# Shaping a nanobody against an acyl-ACP thioesterase

A leucine stands between a glycine and a phenylalanine in one loop of our target, an acyl-ACP thioesterase from the Terrabacteria group. Nearby lie nonpolar strand residues and several arginines and lysines. The binder facing this site is a nanobody. Every structure and binding effect described here is computed, and none is measured.

Target sequence: MYEFNSRVRYSEIDHHGTLTLPALINYFQDCSTFQSEDVGLGTEVLKAEKRAWILSYWQVIAERYPALGERITIGTFPTEFKGLFGNRNFYIKDERGHMIAKAYSVWVFLDTETGRPVRPEEKDIKPYGMGEALDMPYEGRKISLPEETEVLEAFPVRRYHIDTNEHVNNCQYVQMALEFLPADRQFRQIRVEYKKSAVLGDVIYPKRSREEERTVIELCAENGRPYAVVEFK

Starting nanobody: QVQLVESGGGLVQAGGSLRLSCAASGSIFSKSALGWYRQAPGKQRELVAAILSDGSTFYADSVKGRFTISRDNAKNTVYLQMNSLKPGDTAVYYCNLINVERRELEEYWGQGTQVTVSS

In silico complex, binder last:
Amino acid sequence: MYEFNSRVRYSEIDHHGTLTLPALINYFQDCSTFQSEDVGLGTEVLKAEKRAWILSYWQVIAERYPALGERITIGTFPTEFKGLFGNRNFYIKDERGHMIAKAYSVWVFLDTETGRPVRPEEKDIKPYGMGEALDMPYEGRKISLPEETEVLEAFPVRRYHIDTNEHVNNCQYVQMALEFLPADRQFRQIRVEYKKSAVLGDVIYPKRSREEERTVIELCAENGRPYAVVEFK
Amino acid sequence: QVQLVESGGGLVQAGGSLRLSCAASGSIFSKSALGWYRQAPGKQRELVAAILSDGSTFYADSVKGRFTISRDNAKNTVYLQMNSLKPGDTAVYYCNLINVERRELEEYWGQGTQVTVSS
């Protein structure tokens, strides 16, 4: 288990005066990055070993979004390695120790030379430790689509979307999808399937599907295959 | 665009055996990870067994020692040999193929085959 303390910054809020959903996801991503660095399995080490963890799925539950200046604790731990997948929980606690957000994530371990999944060895897993899964929903990695689909205005990948791996940052797919939702909504749950990495110069062809209780945004390539699928509730 | 077609399901008495097969279309089979999942009514889909492109395998604890996953890359086919079947093994069994190329993760599912184990 790894935790760090933070305070919600002005740059991390929107017009509600509370942490945005993309900023919440970035706190989780930073938490796992920090744990990996602390256990000696950080980005530079894995790059030298020609290995990478690729995020394939998020499920995020937000009871509430913390306000500007609020002190929070972000934590993470792996829960299971099963087949080709590694599972990891995340949480945010308020100052009273109440978990105001929880997440479940699914990762694939790759050989970066072949581009193929490989089974992690004991050295890739043991330094992280292991925790019991948090009490939260665990929906499957496949996000079903509502029947009716609306095609939305295409847009290009910009430089500010790109991370150090020269691909669109995982949180940016959520940011992109949010542009097609009501601006004043705060969501209690999101699920994200990551299917294909987008790069600078790619064009996103978004689609929106709605049901009474959820909206699904597909961020697609020109051929109709999604880069990511994002469900909001 | 990969299609997966399962076969070999059916009704069998407890203690019996079945062999599931899943044929995949296309050219990515040998580079891909293959898996068998199952889903009983009212339950979530669960991983039963997986086999990676390098031949390494994984089994759920509930089937370890009874089920064997294997692959034939020449025939683009993955198999699940199910021995010592129990009523609790009753489910729809799904074939799964996962390919990762050029940082693209593609996942494909079959339509499933029913396995029913009578007591």
């Amino acid at each position: 288990m790894y935790e760090f303390n933070s305070r919600v910054r002005y740059s991390e809020i929107d017009h509600h005066g509370t942490l945005t959903l993309p900023a919440l996801i970035n706190y989780f991503q930073d938490c796992s990055t920090f744990q990996s660095e602390d256990v000696g399995l950080g980005t530079e080490v894995l790059k030298a070993e020609k290995r990478a963890w690729i995020l394939s799925y998020w499920q995020v539950i937000a009871e509430r979004y913390p306000a500007l200046g609020e002190r929070i604790t972000i934590g993470t731990f792996p829960t299971e390695f099963k087949g080709l997948f590694g599972n990891r929980n995340f949480y945010i606690k308020d100052e009273r120790g109440h978990m105001i957000a929880k997440a479940y994530s699914v990762w694939v371990f790759l050989d970066t030379e072949t581009g193929r999944p490989v089974r992690p060895e004991e050295k890739d897993i043991k330094p992280y430790g292991m925790g019991e899964a948090l009490d939260m929903p665990y929906e499957g990695r496949k996000i079903s689509l509502p029947e009716e689909t609306e095609v939305l205005e295409a847009f290009p990948v910009r430089r500010y979307h790109i991370d150090t791996n020269e691909h669109v940052n995982n949180c940016q797919y959520v940011q992109m999808a949010l542009e097609f939702l009501p601006a004043d909504r705060q969501f209690r749950q999101i699920r994200v399937e990551y299917k294909k990495s987008a790069v600078l110069g790619d064009v996103i062809y978004p689609k929106r599907s709605r049901e009474e209780e959820r909206t699904v945004i597909e961020l697609c390539a020109e051929n109709g295959r999604p880069y990511a699928v994002v469900e909001f509730k | 665009q990969v299609q997966l077609v399962e076969s070999g399901g059916g009704l069998v008495q407890a203690g019996g055996s079945l062999r599931l097969s899943c044929a995949a279309s296309g050219s990515i089979f040998s580079k891909s990870a293959l898996g068998w999942y199952r889903q009983a009514p009212g339950k979530q889909r669960e991983l039963v067994a997986a086999i990676l492109s390098d031949g390494s395998t994984f089994y759920a604890d509930s089937v370890k020692g009874r089920f064997t996953i294997s692959r034939d890359n020449a025939k683009n086919t993955v198999y699940l040999q199910m021995n010592s079947l129990k009523p609790g093994d009753t489910a729809v069994y799904y074939c799964n193929l996962i390919n990762v190329e050029r940082r693209e993760l593609e996942e494909y599912w079959g339509q499933g085959t029913q396995v029913t184990v009578s007591s």

Numbering runs sequentially along each chain, without an antibody scheme. Mutations are always in the binder. Each variant is built on and compared with the reference, the best design so far, which at first is the starting nanobody.

## 1. F58→L/L105→K

Here's what F58→L/L105→K does to this binder: it sharply lowers predicted affinity. In the reference, F58 of CDR2 rests against target K82 and G83, while L105 of CDR3 shares a backbone hydrogen bond with target K195. The variant cannot be placed reliably, so its contacts are unknown. Losing a ring and adding positive charge near target lysines are both plausible costs.

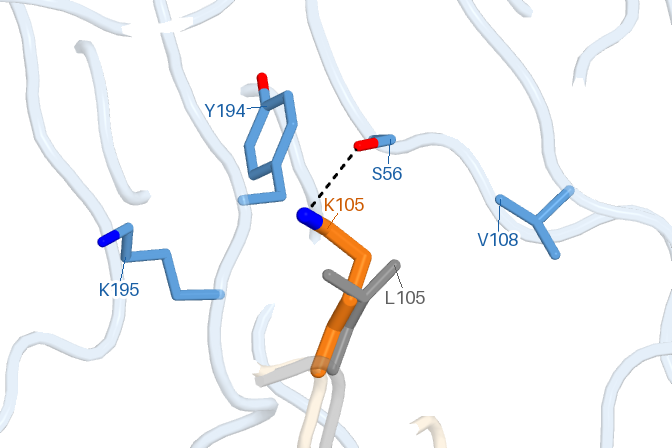
L105→K near target S56, V108, Y194 and K195, with the old side chain gray, the new one orange and target residues blue. Throughout, dashed lines are the polar contacts of just the one model drawn; the discussion ignores those that don't recur across predictions.

## 2. V100→I/Y108→R

V100→I/Y108→R registers as roughly neutral for predicted affinity. In CDR3, the longer I100 keeps target L110 and P117 and also reaches target V108. Binder Y108 only grazes target R225, and its replacement finds no lasting partner. Binder E106 loses its salt bridge to R225, so gains and losses may cancel. The reference stays.

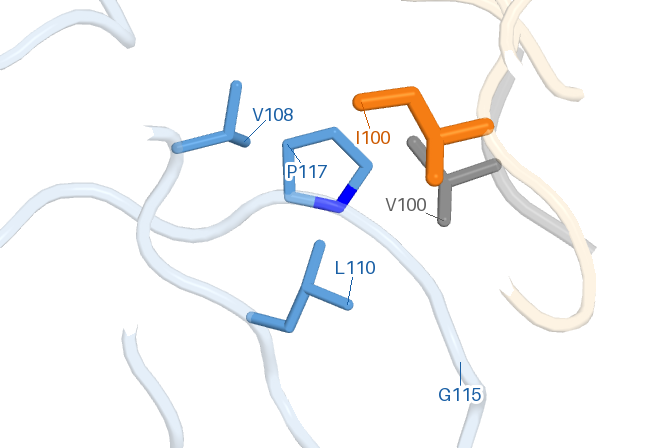
V100→I among target V108, L110, G115 and P117.

## 3. F58→L/R103→F

With F58→L/R103→F, predicted binding comes out far weaker than for the reference. Before mutation, R103 of CDR3 lies against target H167 and hydrogen-bonds to target S197, backbone to backbone. Again no dependable complex emerges. F58→L recurs from variant 1, which makes it a suspect without isolating it.

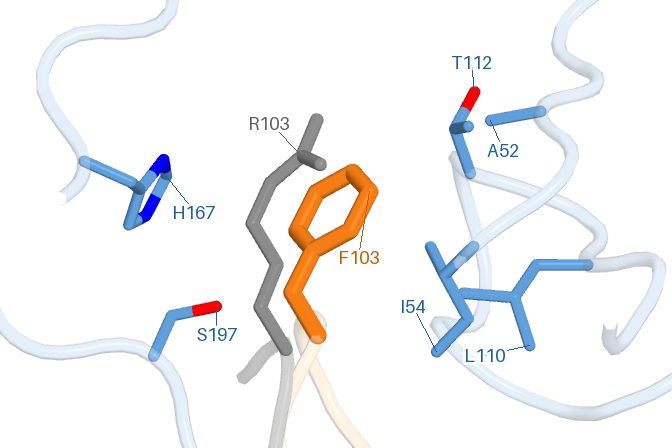
R103→F near target I54, L110, H167 and S197.

## 4. S56→L/R103→L

As a result of S56→L/R103→L, computed affinity decreases steeply. Binder S56, in CDR2, only brushes target R119 in the reference. Both mutations replace polar side chains with leucine, but the modelled docking is too uncertain to show which does the harm. The starting design remains the reference.

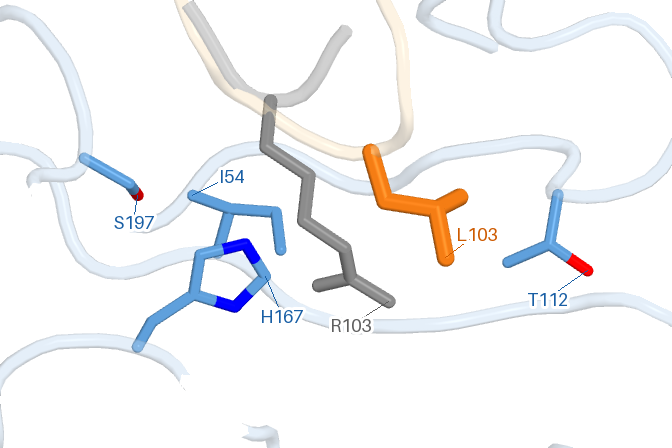
R103→L near target I54, T112, H167 and S197.

## 5. S53→L/F58→Y

The bottom line on S53→L/F58→Y is that predicted binding is essentially unaffected. Y58 keeps the ring and its contacts with target K82 and G83. In CDR2, L53 leans on target R116, which serine scarcely reaches. R116 also gains a hydrogen bond from binder N99 and a salt bridge from binder E101. These additions bring no clear benefit, and the reference stays.

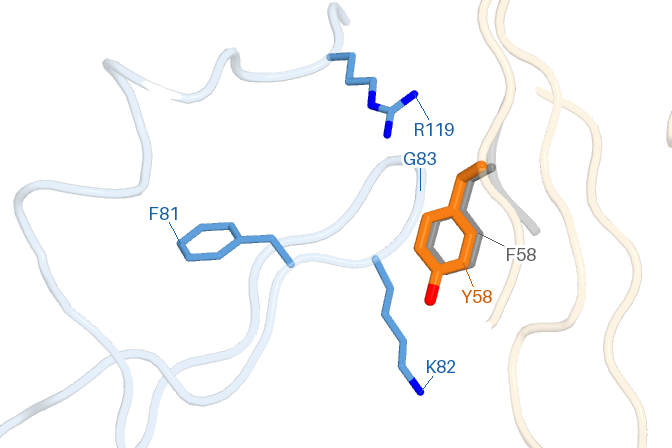
F58→Y beside target K82, G83 and R119.

## 6. R102→N/E104→V

Should R102→N/E104→V be made, recognition of the target is predicted to improve. Both positions are in CDR3. R102 has no stable partner, and N102 just grazes target S197. E104 touches target K196 without a salt bridge, whereas V104 nestles against K195, K196 and S197. Binder R103 and L105 reach target L110 and V108, respectively, although L105 loses its backbone bond. Binder K31 also escapes close like-charge contact with target R116.

Lysine has a long hydrocarbon stem, which may suit valine, and removing an arginine may ease repulsion from this basic site. This variant becomes the reference.

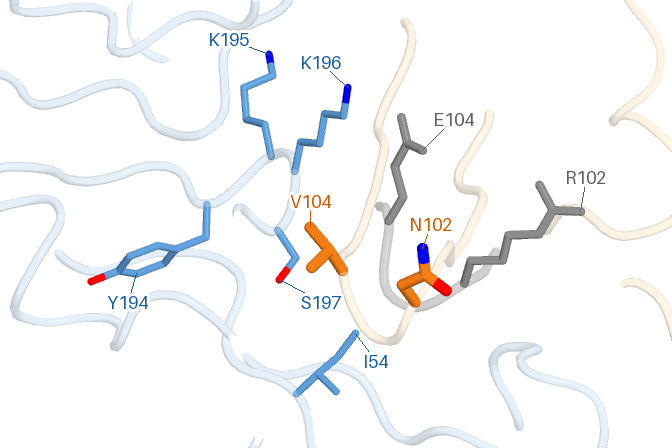
E104→V and R102→N near target K195, K196 and S197.

## 7. V104→M/E106→N

Here's what V104→M/E106→N does: it lowers predicted affinity. M104 keeps target K196 and S197 but loses K195. Further along CDR3, N106 gives up the salt bridge to target R225 and only skims that residue and K195. Flexible methionine may fit less snugly than valine, and nothing replaces the charge pair. We keep variant 6.

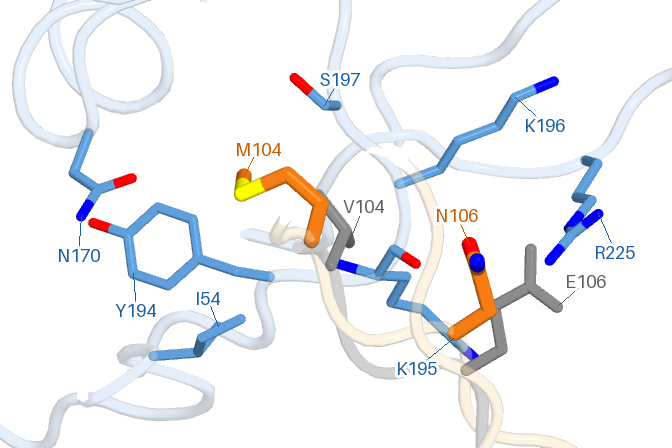
V104→M and E106→N near target K195, K196, S197 and R225.

## 8. A33→V/L52→Y

A33→V/L52→Y registers as a gain in predicted affinity. In CDR1, A33 hardly reaches target L84, the loop leucine we began with, whereas V33 presses against both L84 and P117. In CDR2, Y52 retains the old contacts with target L84, V118 and R119, adds P117, and hydrogen-bonds to the backbone of G83. Binder A50 also closes on L84, though binder R103 leaves target L110.

Fuller burial of the leucine is a plausible explanation, but neither mutation is tested alone. Both enter the new reference.

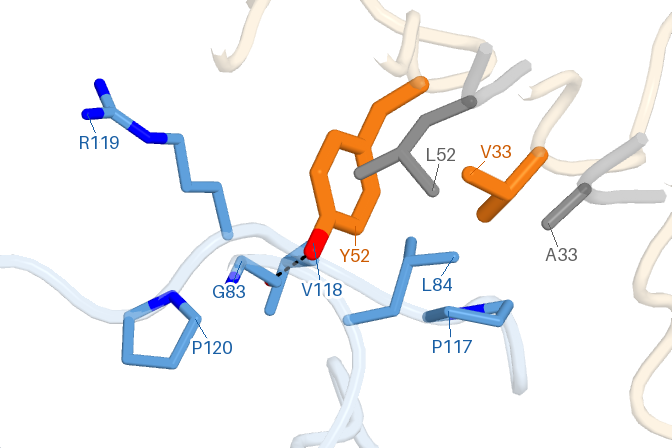
L52→Y and A33→V around target G83, L84, P117, V118 and R119.

## 9. V100→Y/V104→Q

With V100→Y/V104→Q, modelled binding comes out weaker than for the reference. The bulkier Y100 touches the same target L110 and P117 as valine. Polar Q104 keeps target K196 but loses K195, as methionine did. Binder R103 shifts from target I54 toward H167 and S197, and binder L105 loses target F85 and V108. CDR3 seems to slip off the nonpolar surface, so we keep variant 8.

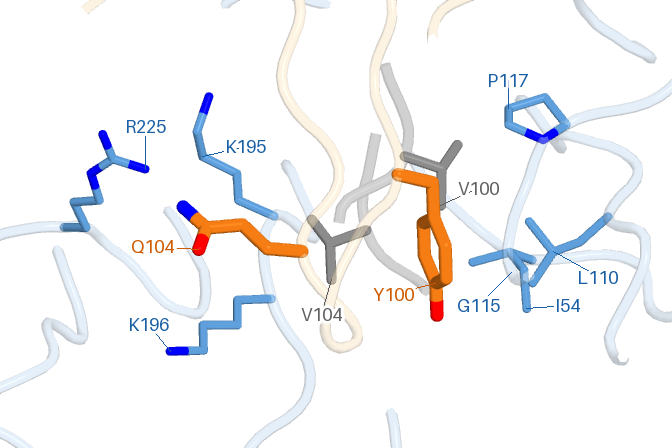
V100→Y and V104→Q near target L110, P117, K195 and K196.

## 10. Y52→W/V104→I

As a result of Y52→W/V104→I, predicted affinity holds about level. W52 covers target G83, L84, V118 and R119, but loses P117 and the hydrogen bond. I104 keeps target K195 and K196 and adds S197. Like valine, isoleucine is nonpolar and branches near the backbone, a shape that appears to suit this position. The reference stays.

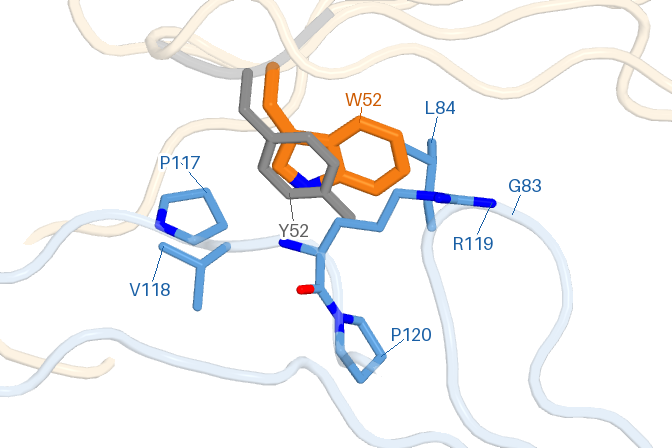
Y52→W against target G83, L84, V118 and R119.

## 11. Y52→R/F58→N

The bottom line on Y52→R/F58→N is much poorer predicted binding. R52 retains only target R119, placing positive charge beside positive charge. N58 touches target G83 but loses K82. Binder A50 leaves target L84, and binder T57 loses its backbone hydrogen bond to R119. Repulsion and lost aromatic cover probably loosen CDR2 together, and neither mutation is kept.

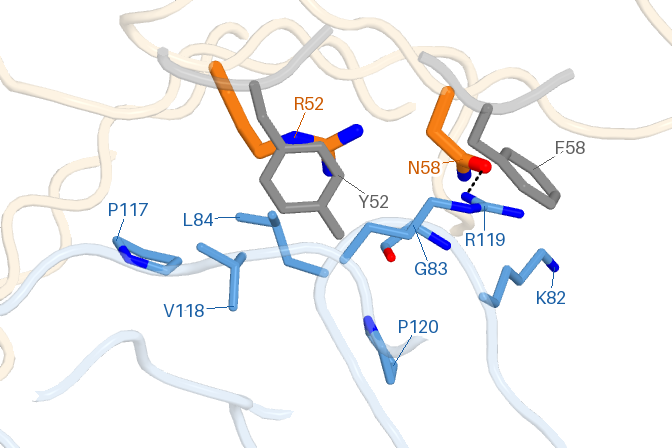
Y52→R and F58→N near target K82, G83, L84 and R119.

## 12. V33→F/V100→I

Should V33→F/V100→I be made, recognition is expected to continue much as before. F33 keeps target L84 and trades P117 for G83, while I100 again adds target V108. However, binder A50 and Y52 lose L84, and binder V104 loses target K195. The larger ring may simply displace its neighbours around the leucine. Variant 8 remains the reference.

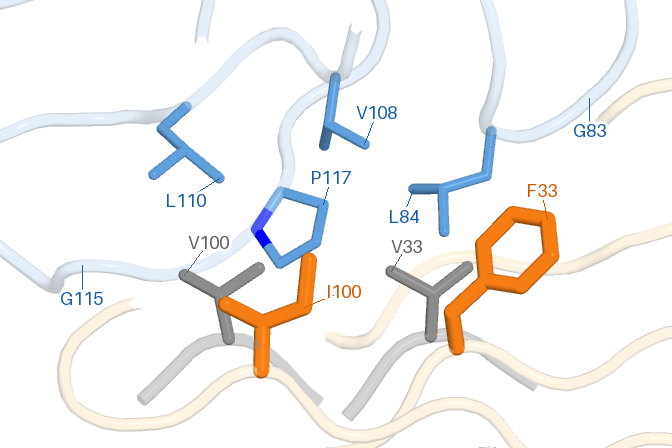
V100→I and V33→F near target G83, L84, V108, L110 and P117.

## 13. Y52→M/T57→P

Here's what Y52→M/T57→P does: it leaves predicted affinity about unchanged. M52 covers target L84, P117, V118 and R119 without tyrosine's hydrogen bond. In CDR2, P57 loses threonine's backbone bond to R119 and has no consistent contact. Binder F58 gains R119, while binder A50 loses L84. Nonpolar coverage appears to matter more here than either hydrogen bond. The reference stays.

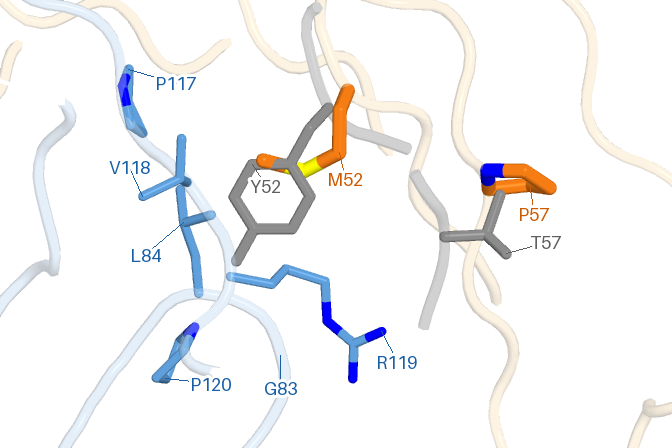
Y52→M and T57→P near target L84, P117, V118 and R119.

## 14. R103→W/E106→Q

R103→W/E106→Q registers as a gain in predicted affinity. In the reference, R103 rests on target I54, whereas W103 spreads across target A52, I54, L110 and T112. Q106 exchanges the salt bridge with target R225 for a hydrogen bond to the backbone of target K195. Binder L105 adds target S56.

The broad indole plausibly suits this largely nonpolar patch, and glutamine may reach a backbone that the shorter asparagine only skims. Phenylalanine and leucine at 103 came with different partners and an earlier reference, so nonpolar character alone cannot take the credit. This pair becomes the reference.

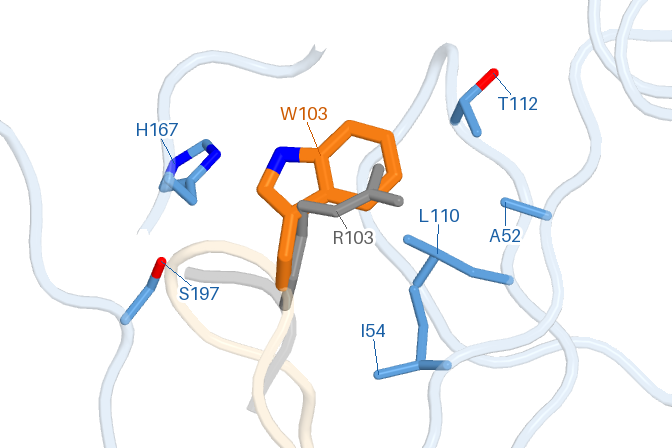
R103→W against target A52, I54, L110 and T112.

## 15. N102→H/L105→I

With N102→H/L105→I, predicted binding comes out weaker than for the reference. H102 turns a glancing contact with target S197 into a hydrogen bond through its own backbone. I105 keeps target S56 and V108 but loses F85, and binder Q106 loses its bond to target K195. Leucine branches farther from the backbone, which may help it reach F85. We keep variant 14.

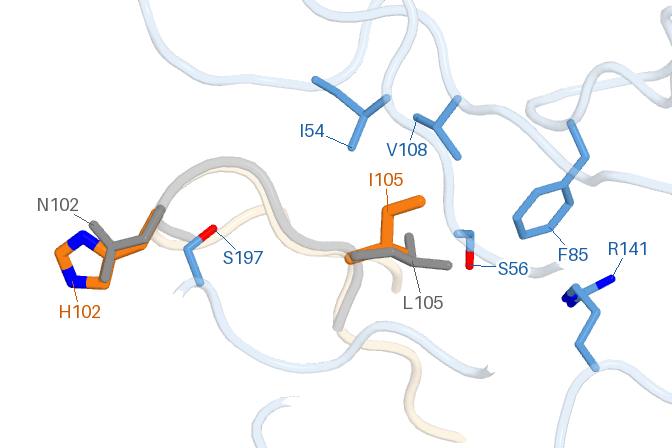
L105→I and N102→H near target S56, F85, V108 and S197.

## 16. S53→A/L105→I

As a result of S53→A/L105→I, computed affinity decreases sharply. A53, like serine, only grazes target R116. I105 again loses target F85, this time gaining I54. Target G83 regains a backbone hydrogen bond with binder Y52 but loses contact with framework residue L47. The repeat casts suspicion on L105→I, although these contacts do not explain so large a drop. The reference stays.

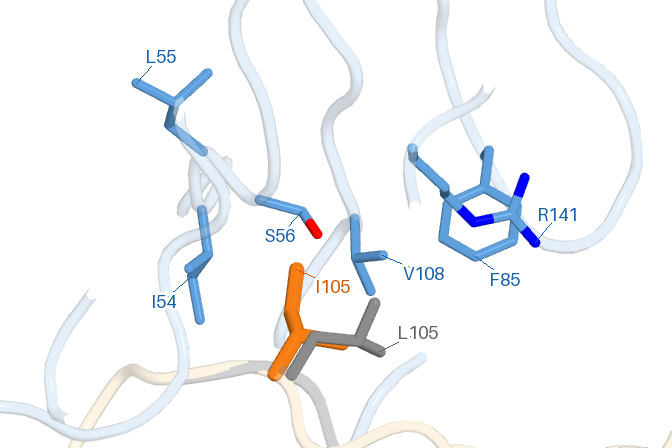
L105→I near target I54, S56, F85 and V108.

## What this target wants

The best design is variant 14, carrying A33→V/L52→Y/R102→N/R103→W/E104→V/E106→Q. Its interface is modelled with confidence, and it is predicted to bind far better than the starting nanobody.

Final nanobody: QVQLVESGGGLVQAGGSLRLSCAASGSIFSKSVLGWYRQAPGKQRELVAAIYSDGSTFYADSVKGRFTISRDNAKNTVYLQMNSLKPGDTAVYYCNLINVENWVLQEYWGQGTQVTVSS

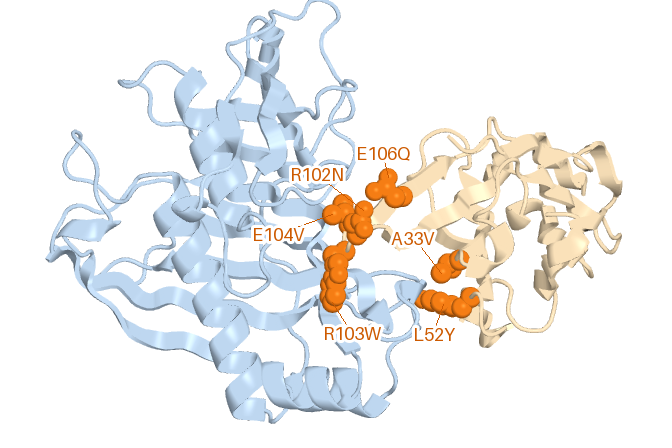
The final complex, with the target pale blue, the binder pale orange and side chains that differ from the start as orange spheres.

The predictions favor a nonpolar enclosure around target L84, supplied by binder V33, L47, A50, Y52 and I98. Position 52 accepts tyrosine, tryptophan or methionine, and the better-ranked designs keep an aromatic ring at 58.

In CDR3, they favor valine or isoleucine at 100 against target L110 and P117, and tryptophan at 103 over target A52, I54, L110 and T112. Position 104 suits valine or isoleucine along the target's lysine stems, and 105 suits leucine reaching target F85 and V108. Polar support comes from binder Q106 at the backbone of target K195 and binder E107 paired with target R141.

Because mutations come in pairs, each warning is an inference. The predictions argue against positive charge at binder positions 52 or 105, removing the ring at 58, methionine or glutamine at 104, and isoleucine at 105. Overall, they favor well-fitted nonpolar side chains more consistently than extra bulk or additional hydrogen bonds.